# Side-chain swaps in a minibinder against a sugar fermentation stimulation protein homolog

The surface this binder covers is built largely from loops, with stretches of helix and strand alongside. It is rich in lysine and arginine, with aromatic and small polar side chains among them. It belongs to the sugar fermentation stimulation protein homolog from Alteromonadaceae, and the binder is a helical miniprotein of 84 residues.

Target sequence: MLKFESPLIEAVLIKRYKRFLADVELDNGELITVHCPNTGSMTNCAQPGWKVLLSKSANKKRKYAHTWELAINDDGHWIGINTNNANKIVKAALQQRKIIELAEYGQITPEYRVGESRIDFFMQADGMPDCYLEVKSMTLCENSLGLFPDSVTQRGTKHANELAELAKAGHKAVLLFCAQHSGILHFNIARHIDEKYAHAVSEAQKVGVEVICYGCNFSSDFIELAQSIPIAD

Starting binder: DPYLDLLLENLQHAIDQLAMRVIDRDDAEAERLLAAHRRRNAGLHRRFLRRARRVGGREARDAARELASIEQEFMDSAFDDGVQ

The predicted pose of the binder on its target:
Amino acid sequence: MLKFESPLIEAVLIKRYKRFLADVELDNGELITVHCPNTGSMTNCAQPGWKVLLSKSANKKRKYAHTWELAINDDGHWIGINTNNANKIVKAALQQRKIIELAEYGQITPEYRVGESRIDFFMQADGMPDCYLEVKSMTLCENSLGLFPDSVTQRGTKHANELAELAKAGHKAVLLFCAQHSGILHFNIARHIDEKYAHAVSEAQKVGVEVICYGCNFSSDFIELAQSIPIAD
Amino acid sequence: DPYLDLLLENLQHAIDQLAMRVIDRDDAEAERLLAAHRRRNAGLHRRFLRRARRVGGREARDAARELASIEQEFMDSAFDDGVQ
């Protein structure tokens, strides 16, 4: 699991701005600026008035002492905001062999270079094909349906095609969606947002790329990978 | 143009990764990281400019405006104070 060094601090979101900043109100009424560590559009993740949960850094050199880790929406669903956390959550689950499809792999190399590309995890086990794992954080949720991407993604399409080439070469190639939204009960590719991405993933599956999705359990103390999430009918 | 879009996405990704690193640093270290980022990504930036010239027109201008906006938001978040 991804453990926070101290329990997360509750606040109320005032606004997100300049992509990487947010103003929040603490329980004592104090207004502070915090780091928003999200590289995406944050569709339905950043509504003013929502409860947010903050980590506080011990590093006194930081310009903003707090980092926005989680939001809780109007329906009471927990949403992972910090995009750095997806790979940390998955890495911890790989080390604990909690991902059944990958449980035989004991050697895990994060941020592995393949030519000019980077794969999130390279994994090895005696007697098994080498495994290449890409992780995508999924926070778009429409009526319990988790969707990826939340905007057109040429980079995502490139990654899907690279996984397809690895599968054709005889490697185990896996695309894992880390569903960082507690309301997600099933998942699919957002074809209505990015048809080319949906096609690239479909073609990758035809040549052996595995597509899997796992949810998360959230608290003020930790985030952990939970159960697999099935593809929507 | 899919290649122009890919180059822009790659530049945005590089800027976003820089932003994530800079938040943990003082201004002197942030400036060093920015300088290193610019050197590392100079080739990608040149490829973006060349492709934009070949595409031309409104699409090229829109892509250039978007990159400039991404860079400005980074500079504002990294080196400006938050809303007071």

All structures and outcomes here are computed predictions, not measurements. Each variant swaps binder residues in the running best, the top-ranked design so far, and is compared with it.

## Glu9 to Tyr

Glu9, in binder helix 1, lies against the target's Thr153, Gln154 and Arg155, hydrogen bonding to the backbone of the latter two. Judged against the running best, the Tyr9 variant's predicted hold on the target is looser, so Glu9 stays. The tyrosine cannot be placed with confidence. A bulky ring probably cannot replace a carboxylate's bonds to the backbone.

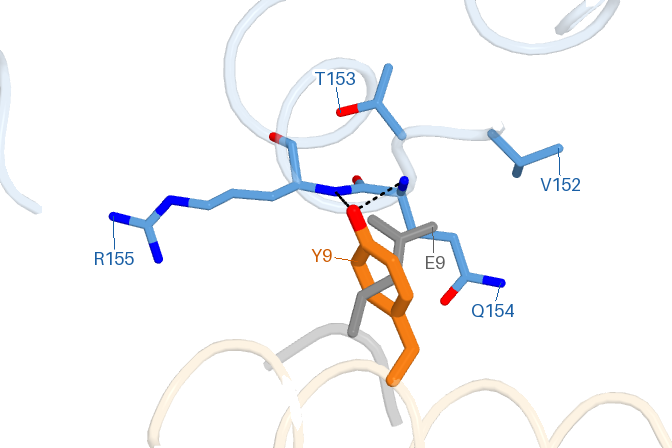
Glu9 to Tyr, with the old side chain gray, the new one orange, and target residues Val152, Thr153, Gln154 and Arg155 blue. These views use one predicted model apiece and draw its polar contacts as dashes; the text counts only contacts that most of the models share.

## Glu73 to Asp

In binder helix 3, Glu73 rests on the target's Arg19 and forms a salt bridge with it. With Asp73, modelled binding improves, and the swap is carried forward.

Aspartate keeps the bridge and meets target Lys18 and Phe20. The binder's Glu66 and Ser69 now bond to Arg19, and its Ile23 reaches target Arg62, while its Asp16 loses a bridge to Arg19 and its Asp76 leaves Lys18. Shortening the acid by one carbon may let this whole network settle more favorably.

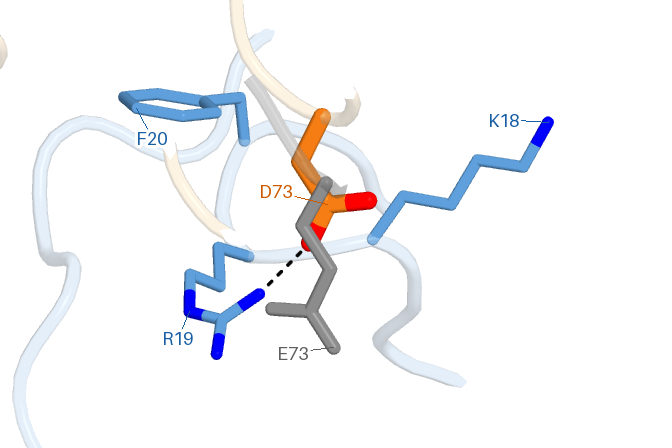
Glu73 to Asp, beside target Lys18, Arg19 and Phe20.

## Leu6 to Ser

Leu6, in helix 1, nestles against target Gln154, Arg155 and Lys158. Computed against the running best, Ser6 comes out negative for binding and is dropped. Serine only grazes Gln154, and the binder's Asn10 loses its hydrogen bond to Arg155. Long polar side chains have greasy stems, which leucine likely covers better.

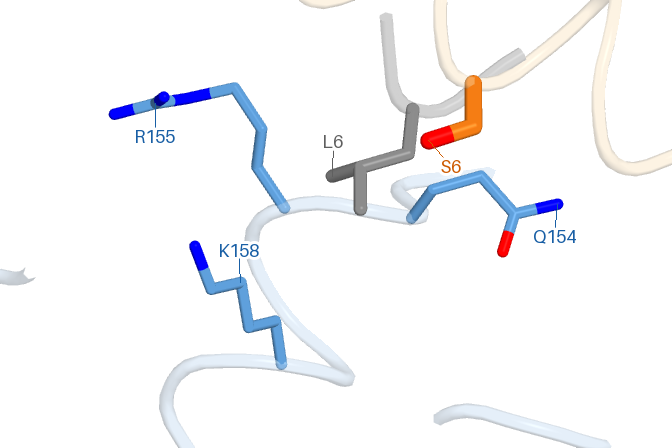
Leu6 to Ser, with target Gln154, Arg155 and Lys158.

## Ile70 to Phe

Ile70, in helix 3, leans on target Arg19. Engineered into the running best, Phe70 is predicted to tighten binding, and it is kept. The ring retains Arg19 and extends to target Phe20 and Thr39, apparently filling space that isoleucine leaves open.

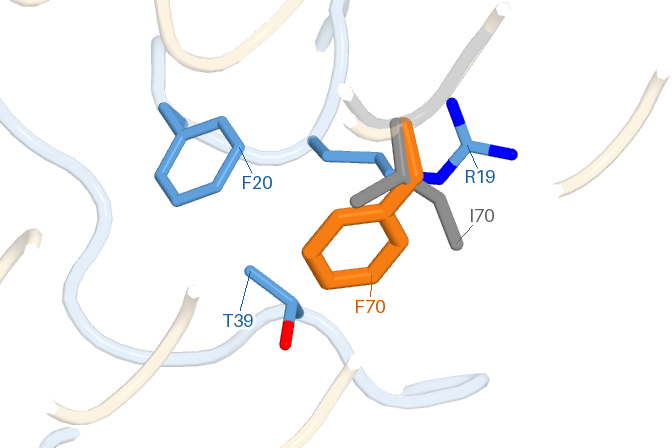
Ile70 to Phe, with target Arg19, Phe20 and Thr39.

## Asp81 to Glu

Asp81, in the loop after helix 3, has no lasting contact with the target. Glu81 probably makes no difference to predicted binding, so Asp81 remains. The longer acid just brushes target Lys63, presumably too lightly to matter.

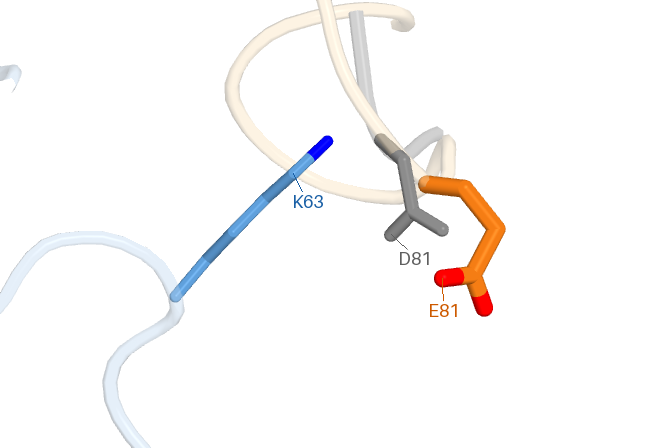
Asp81 to Glu, near target Lys63.

## Asp80 to Pro

Asp80, in the same loop, makes only glancing contact with target Lys63. The Pro80 variant's modelled hold is firmer, making it the running best.

Proline sits against Lys63, which gains a salt bridge with binder Asp27 and loses a backbone hydrogen bond with binder Asp76. Because its ring restricts the backbone, proline may steady the loop while giving the lysine a nonpolar surface.

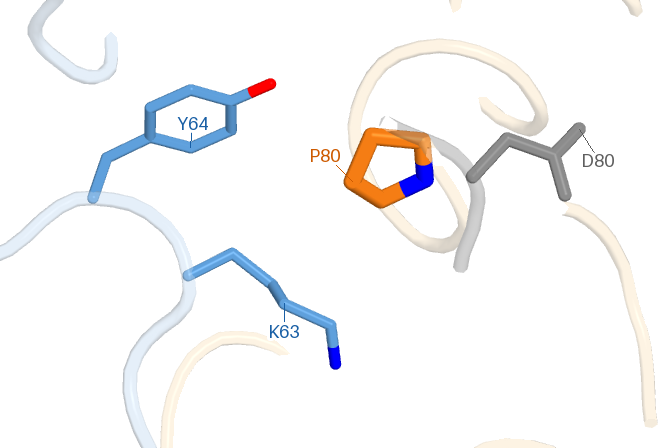
Asp80 to Pro, with target Lys63 and Tyr64.

## Asn10 to Met and Asp26 to Asn

Asn10, in helix 1, hydrogen bonds to target Arg155, while Asp26, in the following loop, skims target Lys61. With both swaps, predicted binding weakens sharply, and neither is kept.

Met10 touches Arg155 without the hydrogen bond, Asn26 still skims Lys61, and binder Asp27 loses its bridge to target Lys63. Lost polar bonds and reduced negative charge could both matter, but the two swaps' effects cannot be separated.

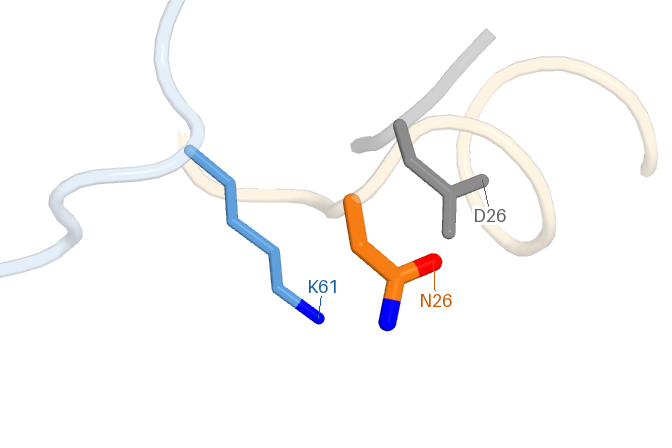
Asp26 to Asn, near target Lys61.

## His13 to Glu

His13, in helix 1, lies against target Arg155. The computed outcome for Glu13 is flat for binding, and histidine stays. Glutamate touches the same arginine without forming a salt bridge, which suggests that an opposite charge also needs suitable geometry to help.

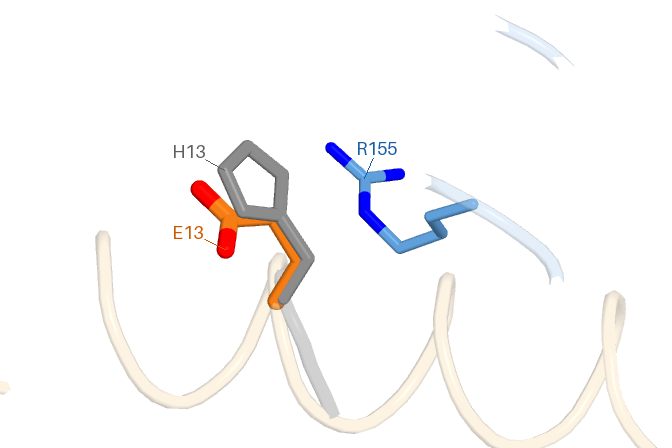
His13 to Glu, beside target Arg155.

## Asp5 to Tyr

Asp5, early in helix 1, rests on target Gln154. Built into the running best, Tyr5 is expected to preserve binding, and it is not adopted. The tyrosine scarcely reaches Gln154, so this contact seems to contribute little.

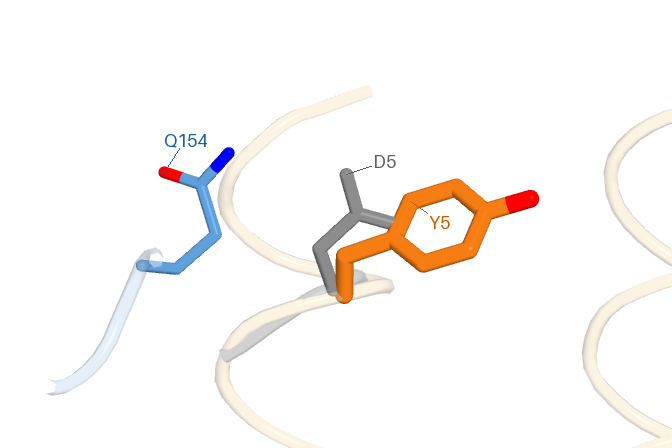
Asp5 to Tyr, near target Gln154.

## Asp24 to Glu and Ala78 to Phe

Asp24, at the end of helix 1, has a backbone hydrogen bond with target Asn59 and lies against target Arg62 in a salt bridge. Ala78, in helix 3, grazes target Lys63. Together, the swaps are predicted to improve binding, and both are carried forward.

Glu24 keeps the old contacts and adds a hydrogen bond to Asn59. Phe78 settles against target Phe20 and Tyr64, and binder Ser77 gains a backbone hydrogen bond with Tyr64. The acid's longer reach, the aromatic packing or both may be responsible.

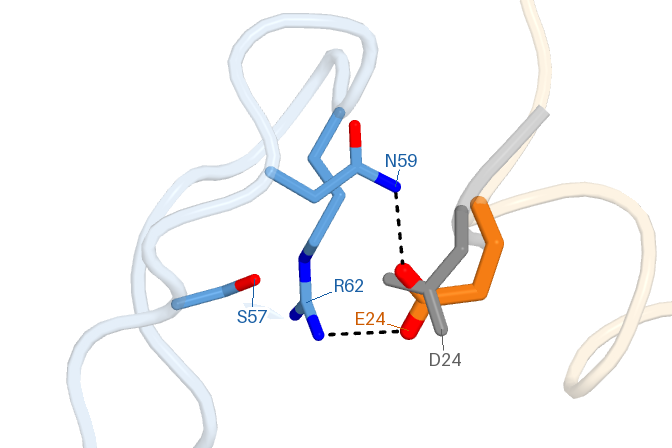
Asp24 to Glu, with target Ser57, Asn59 and Arg62.

## Phe70 to Tyr

The binder's Phe70 contacts target Arg19, Phe20 and Thr39. Judged against the running best, the Tyr70 variant's predicted hold is neither firmer nor looser, so Phe70 stays. Tyrosine still meets Arg19 and Phe20 and now hydrogen bonds to Thr39. The shared ring probably does the work, with the new bond perhaps only repaying the cost of taking a hydroxyl out of water.

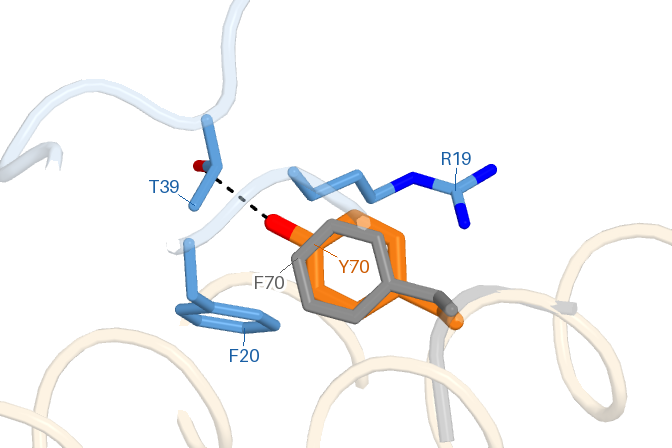
Phe70 to Tyr, with target Arg19, Phe20 and Thr39.

## Arg25 to Asp

Arg25, in the loop after helix 1, only brushes target Lys61. With Asp25, computed binding weakens greatly, and arginine is retained.

Aspartate skims target Asn59, while the binder's neighboring Glu24 loses its hydrogen bonds to Asn59 and its packing against target Arg62. Position 25's own contacts do not explain so large a drop. The charge reversal may disturb the loop that positions Glu24.

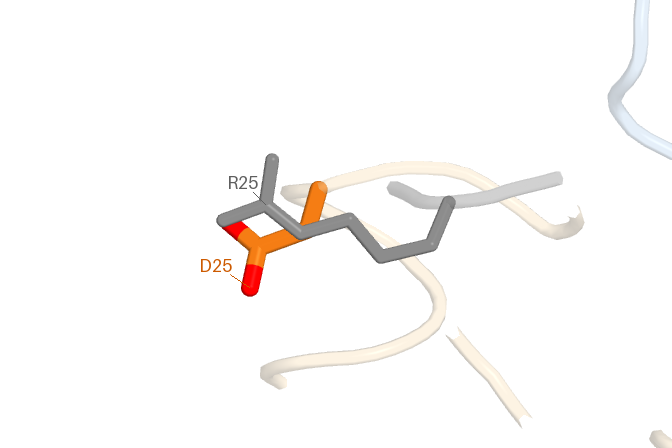
Arg25 to Asp, with the earlier binder superimposed on the new pose and no target residue near enough to draw.

## Phe78 to Thr

The binder's Phe78 sits against target Phe20 and Tyr64. Computed against the running best, Thr78 is negative for binding and is set aside. Threonine makes a backbone hydrogen bond with target Lys63 but gives up the aromatic contacts. Like alanine, it seems too small to reach those rings, which supports a role for Phe78 in the earlier paired gain.

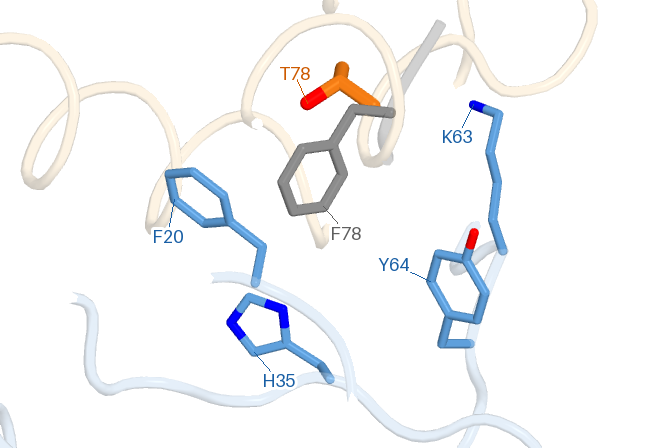
Phe78 to Thr, with target Phe20, His35, Lys63 and Tyr64.

## Ile23 to Pro

Ile23, late in helix 1, presses on target His35 and Arg62. Placed in the running best, Pro23 loosens modelled binding severely, so Ile23 stays.

Proline finds no stable contact, and the binder shifts on the target. Its Glu24 loses a hydrogen bond to target Asn59, and its Glu29 and Asp76 lose salt bridges to target Lys61 and Lys18, respectively. Proline lacks the backbone NH that a helix uses, so it likely distorts this turn as well as removing isoleucine's packing.

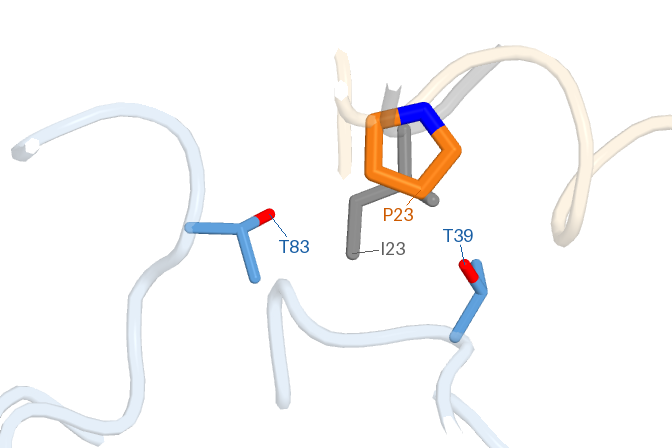
Ile23 to Pro, with the earlier binder superimposed on the new pose and target Thr39 and Thr83 drawn.

## Phe70 to Asp and Ser77 to Tyr

In helix 3, Phe70 contacts target Arg19, Phe20 and Thr39, while Ser77 fits against target Phe20 and Leu21 and has a backbone hydrogen bond with target Tyr64. The pair of swaps is expected to impair binding greatly, and neither is kept.

Asp70 touches only Arg19. Tyr77 keeps Leu21 and the backbone bond but trades Phe20 for target Tyr17. Arg19 regains its bridge to binder Asp16 and loses its bonds to binder Glu66 and Ser69. Uncovering Phe20 and disrupting the arginine's partners are plausible causes, though neither swap can be blamed alone.

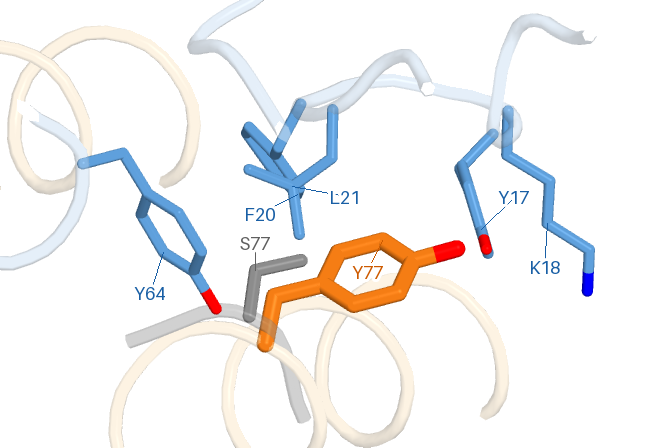
Ser77 to Tyr, with target Tyr17, Lys18, Phe20, Leu21 and Tyr64.

## The resulting design

The overall best carries Glu73 to Asp, Ile70 to Phe, Asp80 to Pro, Asp24 to Glu and Ala78 to Phe. Its predicted binding is far better than the starting binder's, and its interface is modelled with confidence.

Final binder: DPYLDLLLENLQHAIDQLAMRVIERDDAEAERLLAAHRRRNAGLHRRFLRRARRVGGREARDAARELASFEQDFMDSFFPDGVQ

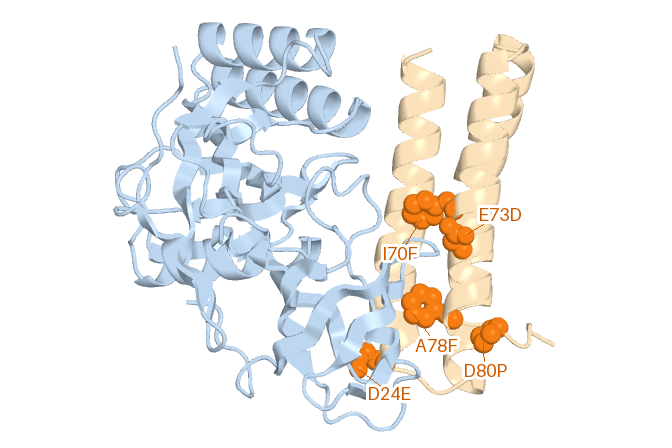
The whole final complex, with the target pale blue, the binder pale orange and the side chains that differ from the start as orange spheres.

## What this target wants from a binder

Around the target's Arg19, Phe20 and Tyr64, the predictions favor aromatic packing bordered by polar partners. On the binder, that means Phe or Tyr at 70, Phe at 78 and the shorter acid, Asp, at 73, with Glu66 and Ser69 also engaging the arginine. Proline suits loop position 80, against target Lys63.

Along binder helix 1, they favor a nonpolar Leu6 and a backbone-bonding Glu9 against target Gln154 and Arg155, and Ile23 against target His35 and Arg62. The binder's hydrogen-bonding Asn10, acidic Glu24 and small Ser77 belong to the favored design, though each is tested only in a paired swap. Binder positions 5, 13 and 81 tolerate the replacements tried.

The predictions disfavor small polar residues at binder positions 6 and 78, tyrosine at 9, proline within the helix at 23, and Asp70 combined with Tyr77. They also warn against adding acids simply because the target surface is basic: Glu13 brings no predicted gain, and replacing the binder's Arg25 with Asp carries a large predicted cost.